# Mutating a minibinder against 8-oxo-dGTP diphosphatase

Target, 8-oxo-dGTP diphosphatase from Nocardiopsis: MADTDPAGCVVVITNGRGQVLLQLRDDIEGICWPGHWSLPGGHREAGESWERAARREVAEETGIVLDVVSEVSVDEHPGGQDRVFHADWDGAERDLVLGEGQALRFCDPDRLPAPVPPHIAHFIRQTAELKRTV

Starting binder: RFIFFSDREYILELLREIFEEYTRPEFIEALRERIENGNVSYSEFVYFFRKYLKDFIKENVEGGEALFNNEFKEAVYEVFMEYREEIWQEVKEQ

Modelled complex:
């Protein structure tokens, strides 16, 4: 019971040009952030590590099979945990498979498309700052 | 009547006042209810925080939709971050 985690993870995927993969969410009533550009991600399933959940969700939503994800942040809150990961992937947009949402696009982190949720924009900036210090 | 769209400090003060005086109780109760039903991630906390503020402004501030720009969006998140610890504690108090 207490082991079930209703919260989720997102992955900041960057290519060799420093662009970030964004997913345009469905523009439908009743979901959060309809029609916004966000990061791929999802919930952890029972018995699954957060890293495995991140790789699985990315593969399902974008067709990208990631080897390594690096943890950017963990936030604990009354709804559970949220995790932000980073991964590098240097493929082309034409090789992506849209598994969810309206579109996938590699975007310049300094000129993000509109609209983007503010916490998503923050995670992208946070990831860029961490890469500079590494 | 002056609206200072680029005055970040004014927007922040307005959002703090609206949250503290008007939207806080309804926002907290809605989140408690959603947590009991298993539907609240960080993204949802931010979404509803912004939604209650925007809805209040649309309903109660003449011409308030002119405030809904990138500067407003950043200010909302900044205010959310200022109140985050209080929000977490208040939501847990059941």
């Amino acid at each position: 019971m207490a082991d079930t985690d209703p919260a989720g993870c997102v992955v900041v995927i960057t290519n060799g040009r420093g662009q970030v993969l964004l997913q345009l969410r469905d523009d439908i009533e009743g979901i959060c952030w309809p029609g916004h550009w966000s990061l791929p991600g999802g919930h952890r399933e029972a018995g699954e590590s957060w890293e495995r959940a991140a790789r699985r969700e990315v593969a399902e939503e974008t067709g990208i099979v990631l080897d390594v994800v690096s943890e950017v942040s963990v936030d604990e809150h009354p709804g559970g945990q949220d995790r932000v990961f980073h991964a590098d992937w240097d493929g082309a947009e034409r090789d992506l498979v849209l598994g969810e949402g309206q579109a996938l696009r590699f975007c310049d982190p300094d000129r993000l498309p509109a609209p983007v949720p503010p916490h998503i924009a923050h995670f992208i900036r946070q990831t860029a700052e961490l890469k500079r210090t590494v | 009547r002056f609206i200072f769209f680029s005055d970040r400090e004014y927007i922040l003060e307005l959002l703090r006042e609206i949250f503290e005086e008007y939207t806080r109780p309804e926002f907290i109760e809605a989140l408690r209810e959603r947590i009991e039903n298993g539907n609240v991630s960080y993204s949802e906390f931010v979404y509803f925080f912004r939604k209650y503020l925007k809805d209040f402004i649309k309903e109660n501030v003449e011409g308030g939709e002119a405030l809904f720009n990138n500067e407003f969006k950043e200010a909302v998140y900044e205010v959310f971050m200022e109140y985050r610890e209080e929000i977490w504690q208040e939501v847990k108090e059941q």

All structures and binding outcomes here are computed predictions, not measurements.

## Round 1: Glu44 to Ile, Tyr47 to Ile

Q: Binder Glu44 touches target Cys32, and binder Tyr47 covers target Cys32 and Trp33. Are these mutations worth making?

A: Probably not; predicted binding falls sharply, and no reliable complex emerges. Isoleucine may be a poor substitute for tyrosine's broad ring, though either mutation could be responsible.

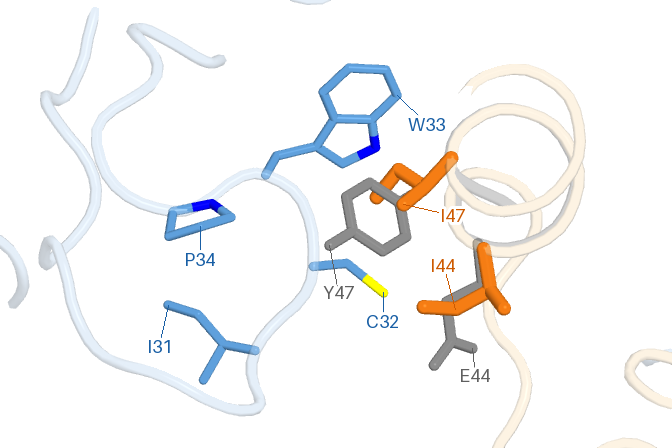
Tyr47 to Ile and Glu44 to Ile on the earlier pose, with old side chains gray, new ones orange, and target residues, including Cys32 and Trp33, blue. In every panel, a dashed line is a polar contact in that particular model; the description keeps to bonds found in a majority of the models.

## Round 2: Val46 to Ala

Q: Binder Val46, in helix 2, sits against target Trp33 and His119. Does alanine make a stronger or weaker binder than the current lead?

A: A far weaker one is predicted, with no dependable placement. Alanine probably leaves a gap beside the target rings.

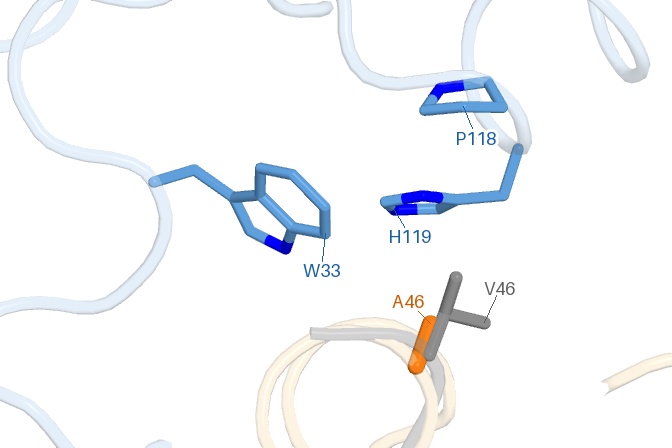
Val46 to Ala beside target Trp33 and His119.

## Round 3: Ile35 to Phe, Arg50 to Glu, Tyr77 to Asn

Q: Binder Ile35 touches target Pro78, Arg50 meets target Trp33, and Tyr77 spans target Pro118, His119 and His122. Is this a gain-of-binding variant?

A: No, predicted binding is about level. Phe35 adds target Gly79 and Glu50 adds target Pro118, while Asn77 keeps only Pro118. Gains may offset losses.

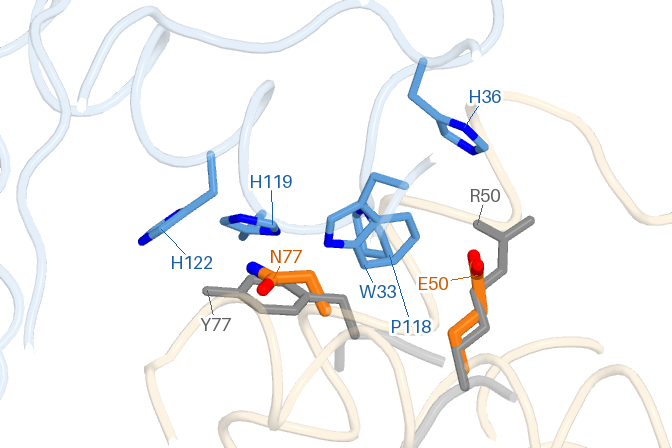
Tyr77 to Asn and Arg50 to Glu near target Trp33, Pro118 and His122.

## Round 4: Tyr42 to Trp, Tyr47 to Ile, Lys92 to Arg

Q: Binder Tyr42 nestles among target Asp75, His77, Asp82, His119 and Phe123. Tyr47 covers target Cys32 and Trp33, and Lys92 touches target Pro78. What do these mutations do to binding?

A: They are predicted to impair it severely, leaving the pose uncertain. Tryptophan may crowd its site, and Tyr47 to Ile is again a suspect.

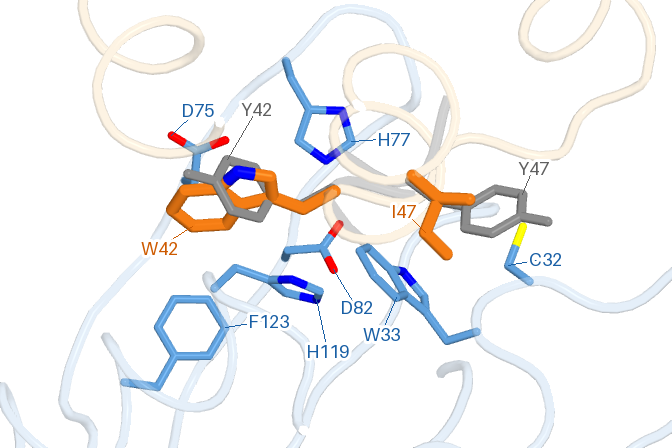
Tyr42 to Trp and Tyr47 to Ile on the earlier pose, near target Asp82 and Trp33.

## Round 5: Tyr42 to Leu, Trp88 to Tyr, Lys92 to Leu

Q: Binder Tyr42 occupies that site by target Asp82, Trp88 lies on target His77 and Pro78, and Lys92 touches the same proline. Is binding lost?

A: No, a gain is predicted, and this becomes the current lead. Leu42 touches less but keeps the backbone hydrogen bond to target Asp82, and Leu92 stays on target Pro78. Tyr88 adds a hydrogen bond to target Asp75, a plausible contributor, though no mutation is tested alone.

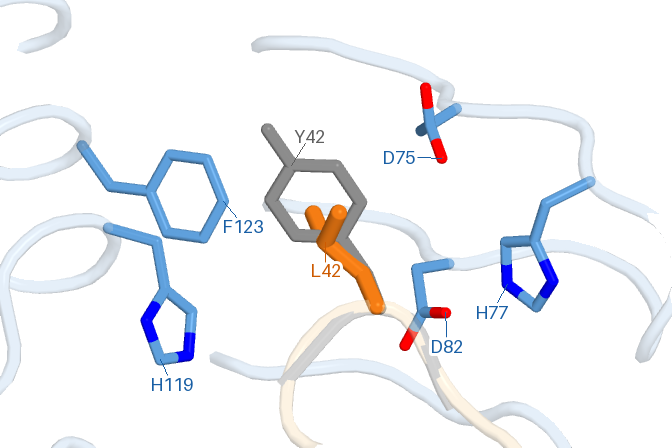
Tyr42 to Leu among target Asp75, Asp82 and Phe123.

## Round 6: Leu42 to Glu, Ser43 to Ala, Tyr77 to Phe

Q: Binder Leu42 contacts target Asp82, Ser43 hydrogen-bonds to target Trp33, and Tyr77 spans target Pro118, His119 and His122. Is this combination worthwhile?

A: Probably not; predicted binding drops steeply, without a credible pose. Target Asp75 and Asp82 may repel Glu42, and alanine lacks serine's hydroxyl.

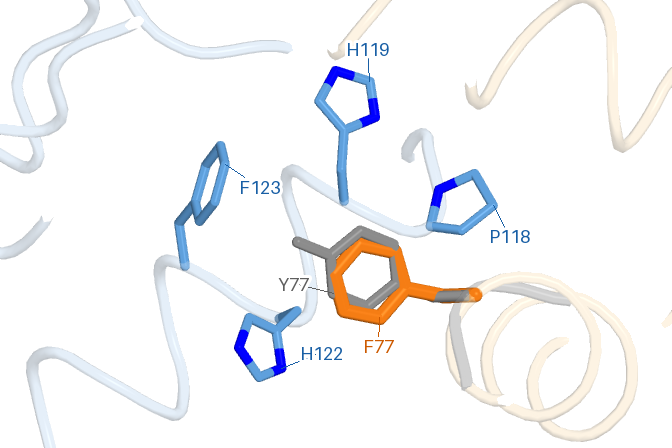
Tyr77 to Phe on the earlier pose, beside target Pro118, His119 and His122.

## Round 7: Arg50 to Tyr

Q: Binder Arg50, in helix 2, now touches target Trp33 and Pro118. Is the variant stronger or weaker?

A: Stronger, by prediction, and it becomes the current lead. Tyr50 rests on target Trp33, and binder Lys73 gains a hydrogen bond to target His36. An aromatic neighbor may suit the tryptophan, or the benefit may be indirect.

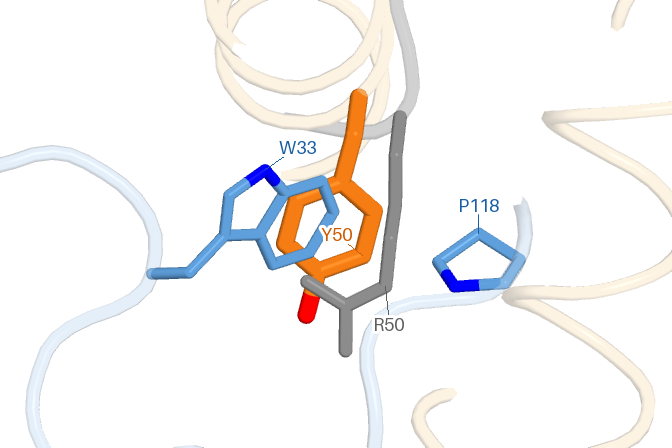
Arg50 to Tyr beside target Trp33 and Pro118.

## Round 8: Asn39 to Arg, Val40 to Glu

Q: In the binder's loop, Asn39 touches target His43, while Val40 grazes target Ala7, His77 and Gly79. Should this count as a gain in binding?

A: No, a loss is predicted. Arg39 finds no lasting partner, Glu40 stays peripheral, and binder Phe45 leaves target Pro78. The new charges may shift the loop.

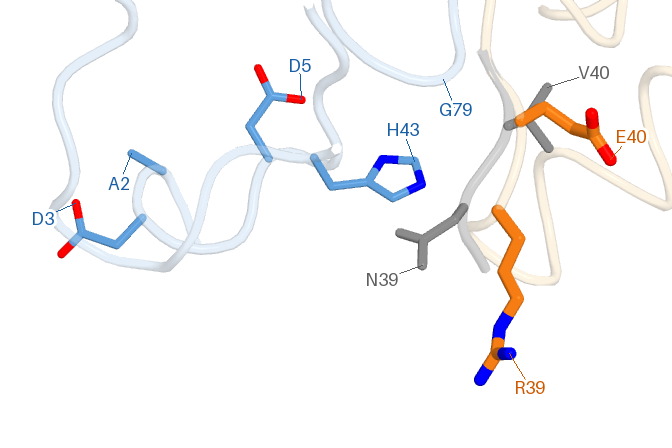
Asn39 to Arg and Val40 to Glu near target His43 and Gly79.

## Round 9: Asn39 to Lys, Phe45 to Ile

Q: Binder Asn39 meets target His43, and Phe45 covers target His77 and Pro78. How does binding respond?

A: It is predicted to stay about the same. Lys39 loses target His43 and Ile45 keeps only target His77, suggesting that the lost contacts are dispensable.

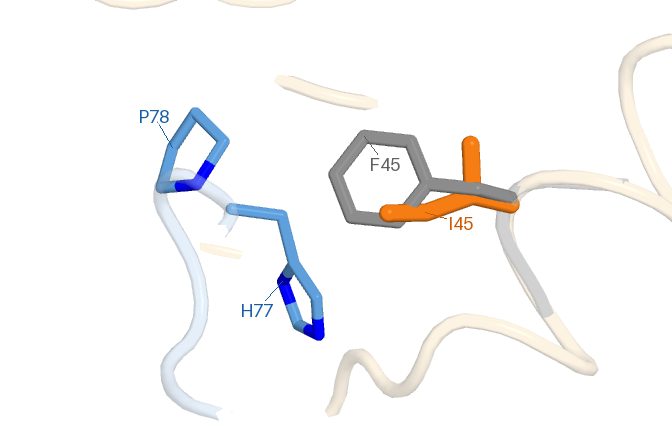
Phe45 to Ile beside target His77 and Pro78.

## Round 10: Asn39 to Phe, Tyr77 to Lys

Q: Binder Asn39 touches target His43, and Tyr77 lies along target Pro118, His119 and His122. Is binding lost?

A: Yes, predicted binding declines greatly, and the placement is unreliable. Asparagine was tolerated at binder position 77, so lysine's charge near target Arg125, or Phe39's bulk, may matter more than the missing ring.

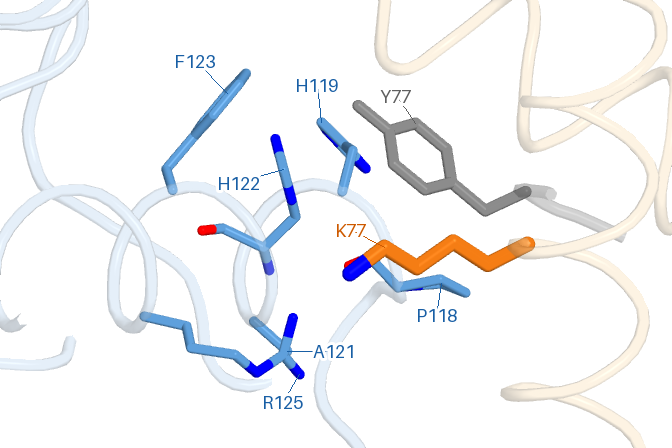
Tyr77 to Lys near target Pro118, His122 and Arg125.

## Round 11: Ser43 to Gly, Tyr50 to Ile, Lys73 to Arg

Q: Binder Ser43 and Tyr50 engage target Trp33, while Lys73 contacts target His36 and Pro118. Are these mutations worth it?

A: Not for binding; little change is expected. Gly43 retains the backbone hydrogen bond to target Trp33, Ile50 touches target Trp33 and Pro118, and Arg73 hydrogen-bonds to target His36 and Val116's backbone. The additions may compensate for the lost serine hydroxyl.

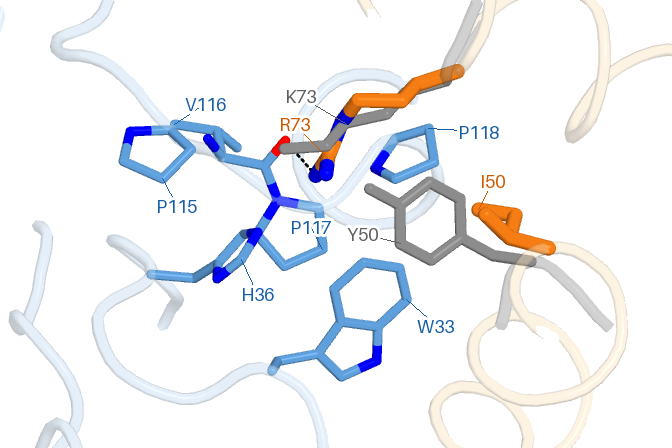
Lys73 to Arg and Tyr50 to Ile near target Trp33, His36 and Val116.

## Round 12: Val40 to Phe, Arg84 to Asn, Tyr88 to His

Q: Binder Val40 skims target Ala7, His77 and Gly79. Arg84 forms a salt bridge with target Asp75, to which binder Tyr88 hydrogen-bonds. Is the variant stronger or weaker?

A: Weaker, as modelled. Phe40 gains packing on target Pro78 and a backbone hydrogen bond to target Gly79, but neither Asn84 nor His88 holds Asp75. Abandoning that carboxylate probably outweighs the gains.

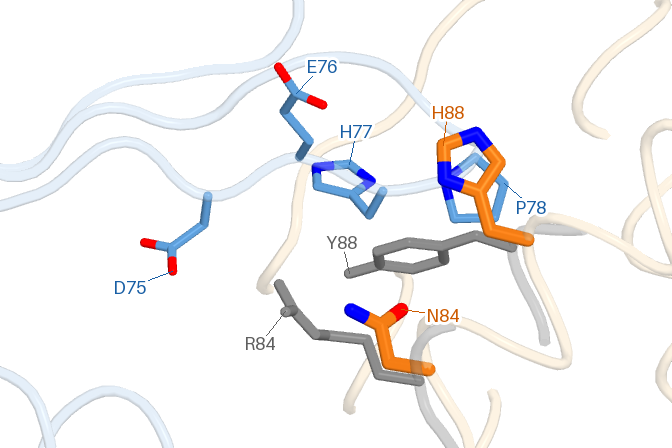
Tyr88 to His and Arg84 to Asn beside target Asp75, His77 and Pro78.

## Round 13: Leu42 to Lys, Val46 to Gln

Q: Binder Leu42 now touches target Asp75, Asp82 and Phe123, and Val46 meets target Trp33 and His119. Is this a gain-of-binding variant?

A: No, a large loss is predicted, even though Lys42 forms a salt bridge with target Asp75. Gln46 loses target Trp33. Burying polar groups at these positions may cost more than the bridge repays.

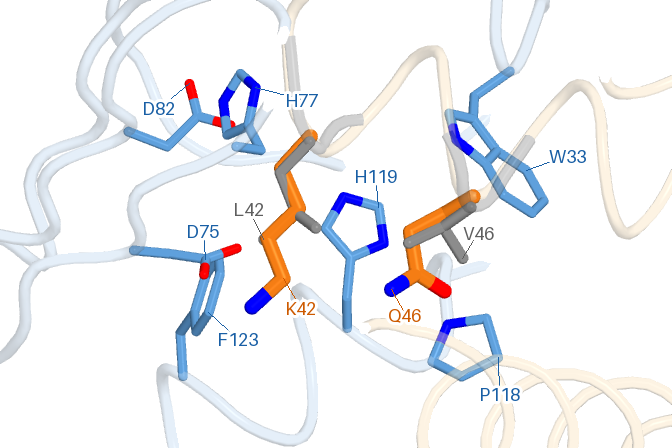
Leu42 to Lys and Val46 to Gln among target Trp33, Asp75, Asp82 and His119.

## Round 14: Ile35 to Trp, Lys73 to Leu

Q: Binder Ile35 touches target Pro78, and Lys73 contacts target His36 and Pro118. What happens to binding?

A: It is predicted to weaken. Trp35 adds target Gly79, but binder Val91 loses target Pro78, and leucine's side chain cannot hydrogen-bond to target His36. Either loss could contribute.

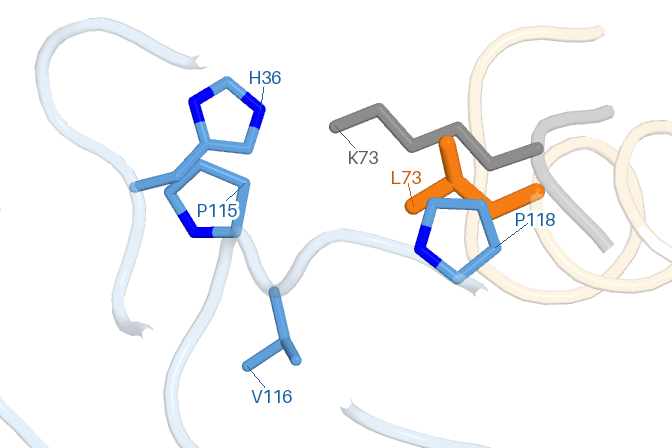
Lys73 to Leu near target His36 and Pro118.

## Round 15: Ile11 to Met

Q: Binder Ile11, in helix 1, has no persistent target contact. Is binding lost?

A: No, it is predicted to be preserved, probably because Met11 also stays clear of the interface.

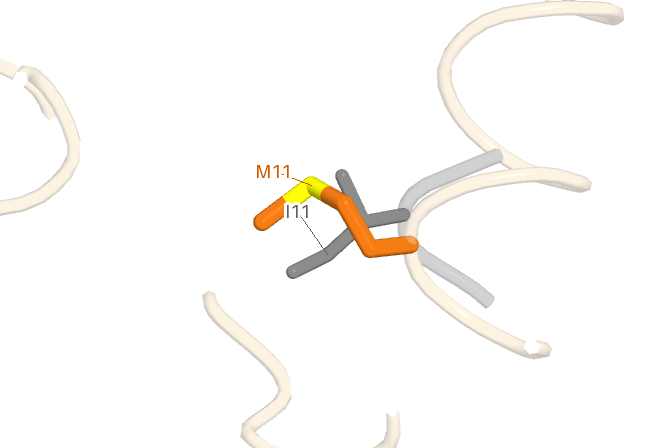
Ile11 to Met, with no target residue close enough to draw.

## Round 16: Ser41 to Leu, Tyr77 to Phe

Q: Binder loop residue Ser41 brushes target Ala7, His77 and Asp82, while Tyr77 spans target Pro118, His119 and His122. Is this pair worth making?

A: Probably, yes. A gain is predicted, making this the current lead. Leu41 settles against target Ala7, His43 and Asp82, and Phe77 keeps tyrosine's partners. Fuller loop packing may help, although the mutations are not tested separately.

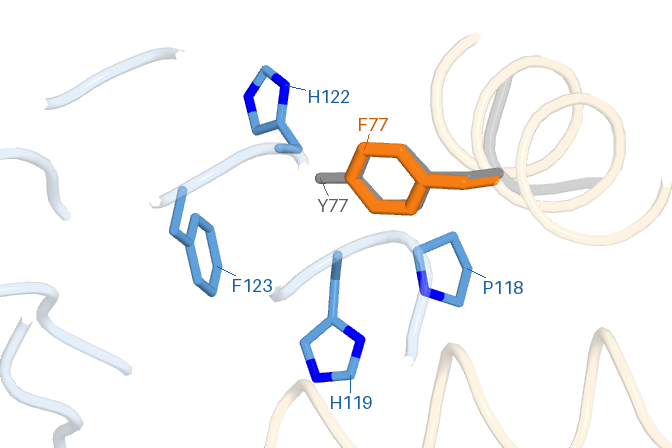
Tyr77 to Phe beside target Pro118, His119 and His122.

## Round 17: Phe45 to Ile

Q: Binder Phe45 covers target His77 and Pro78. Does isoleucine make a stronger or weaker binder?

A: Neither; predicted binding is about equivalent. Ile45 again keeps only target His77, so the binder's ring appears optional.

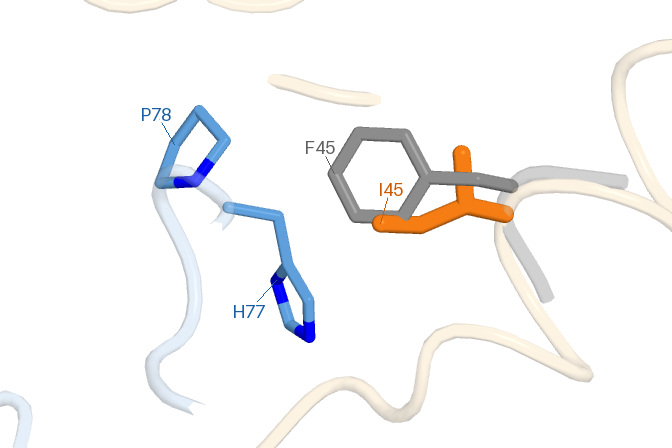
Phe45 to Ile near target His77 and Pro78.

## Round 18: Val40 to Gln, Leu41 to Phe, Arg84 to Phe

Q: Binder Val40 grazes target His77 and Gly79, Leu41 touches target Ala7, His43 and Asp82, and Arg84 pairs with target Asp75. Does this variant gain binding?

A: No, a heavy loss is predicted, with no trustworthy pose. Phe84 cannot form the salt bridge and Phe41 may crowd the loop, but the cause is unresolved.

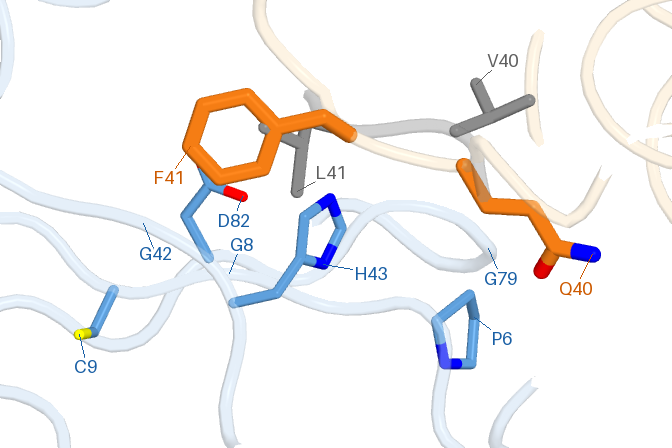
Leu41 to Phe and Val40 to Gln near target His43, Gly79 and Asp82.

## The final design

The best design comes from round 16 and is predicted to bind far better than the start. It carries Ser41 to Leu, Tyr42 to Leu, Arg50 to Tyr, Tyr77 to Phe, Trp88 to Tyr and Lys92 to Leu.

Final sequence: RFIFFSDREYILELLREIFEEYTRPEFIEALRERIENGNVLLSEFVYFFYKYLKDFIKENVEGGEALFNNEFKEAVFEVFMEYREEIYQEVLEQ

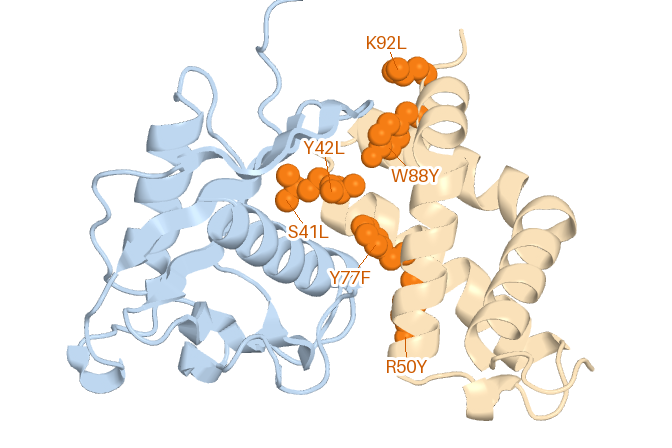
The final complex, target pale blue and binder pale orange, with mutated side chains as orange spheres.

## What this target wants

Around target Trp33, the predictions favor nonpolar packing from binder Val46 and Tyr50, both supported by single mutations, and probably Tyr47. At target Asp75, they favor a positive charge and a hydrogen-bond donor, binder Arg84 and Tyr88. They also favor leucines at binder positions 41 and 42, a long donor at 73 for target His36, and an uncharged residue such as phenylalanine at 77, though these preferences rest on combined mutations.

Binder position 45 tolerates isoleucine. The predictions discourage shrinking Val46 and, less certainly, placing charge at 42 or 77, replacing Tyr47 with isoleucine, or leaving target Asp75 without its partners.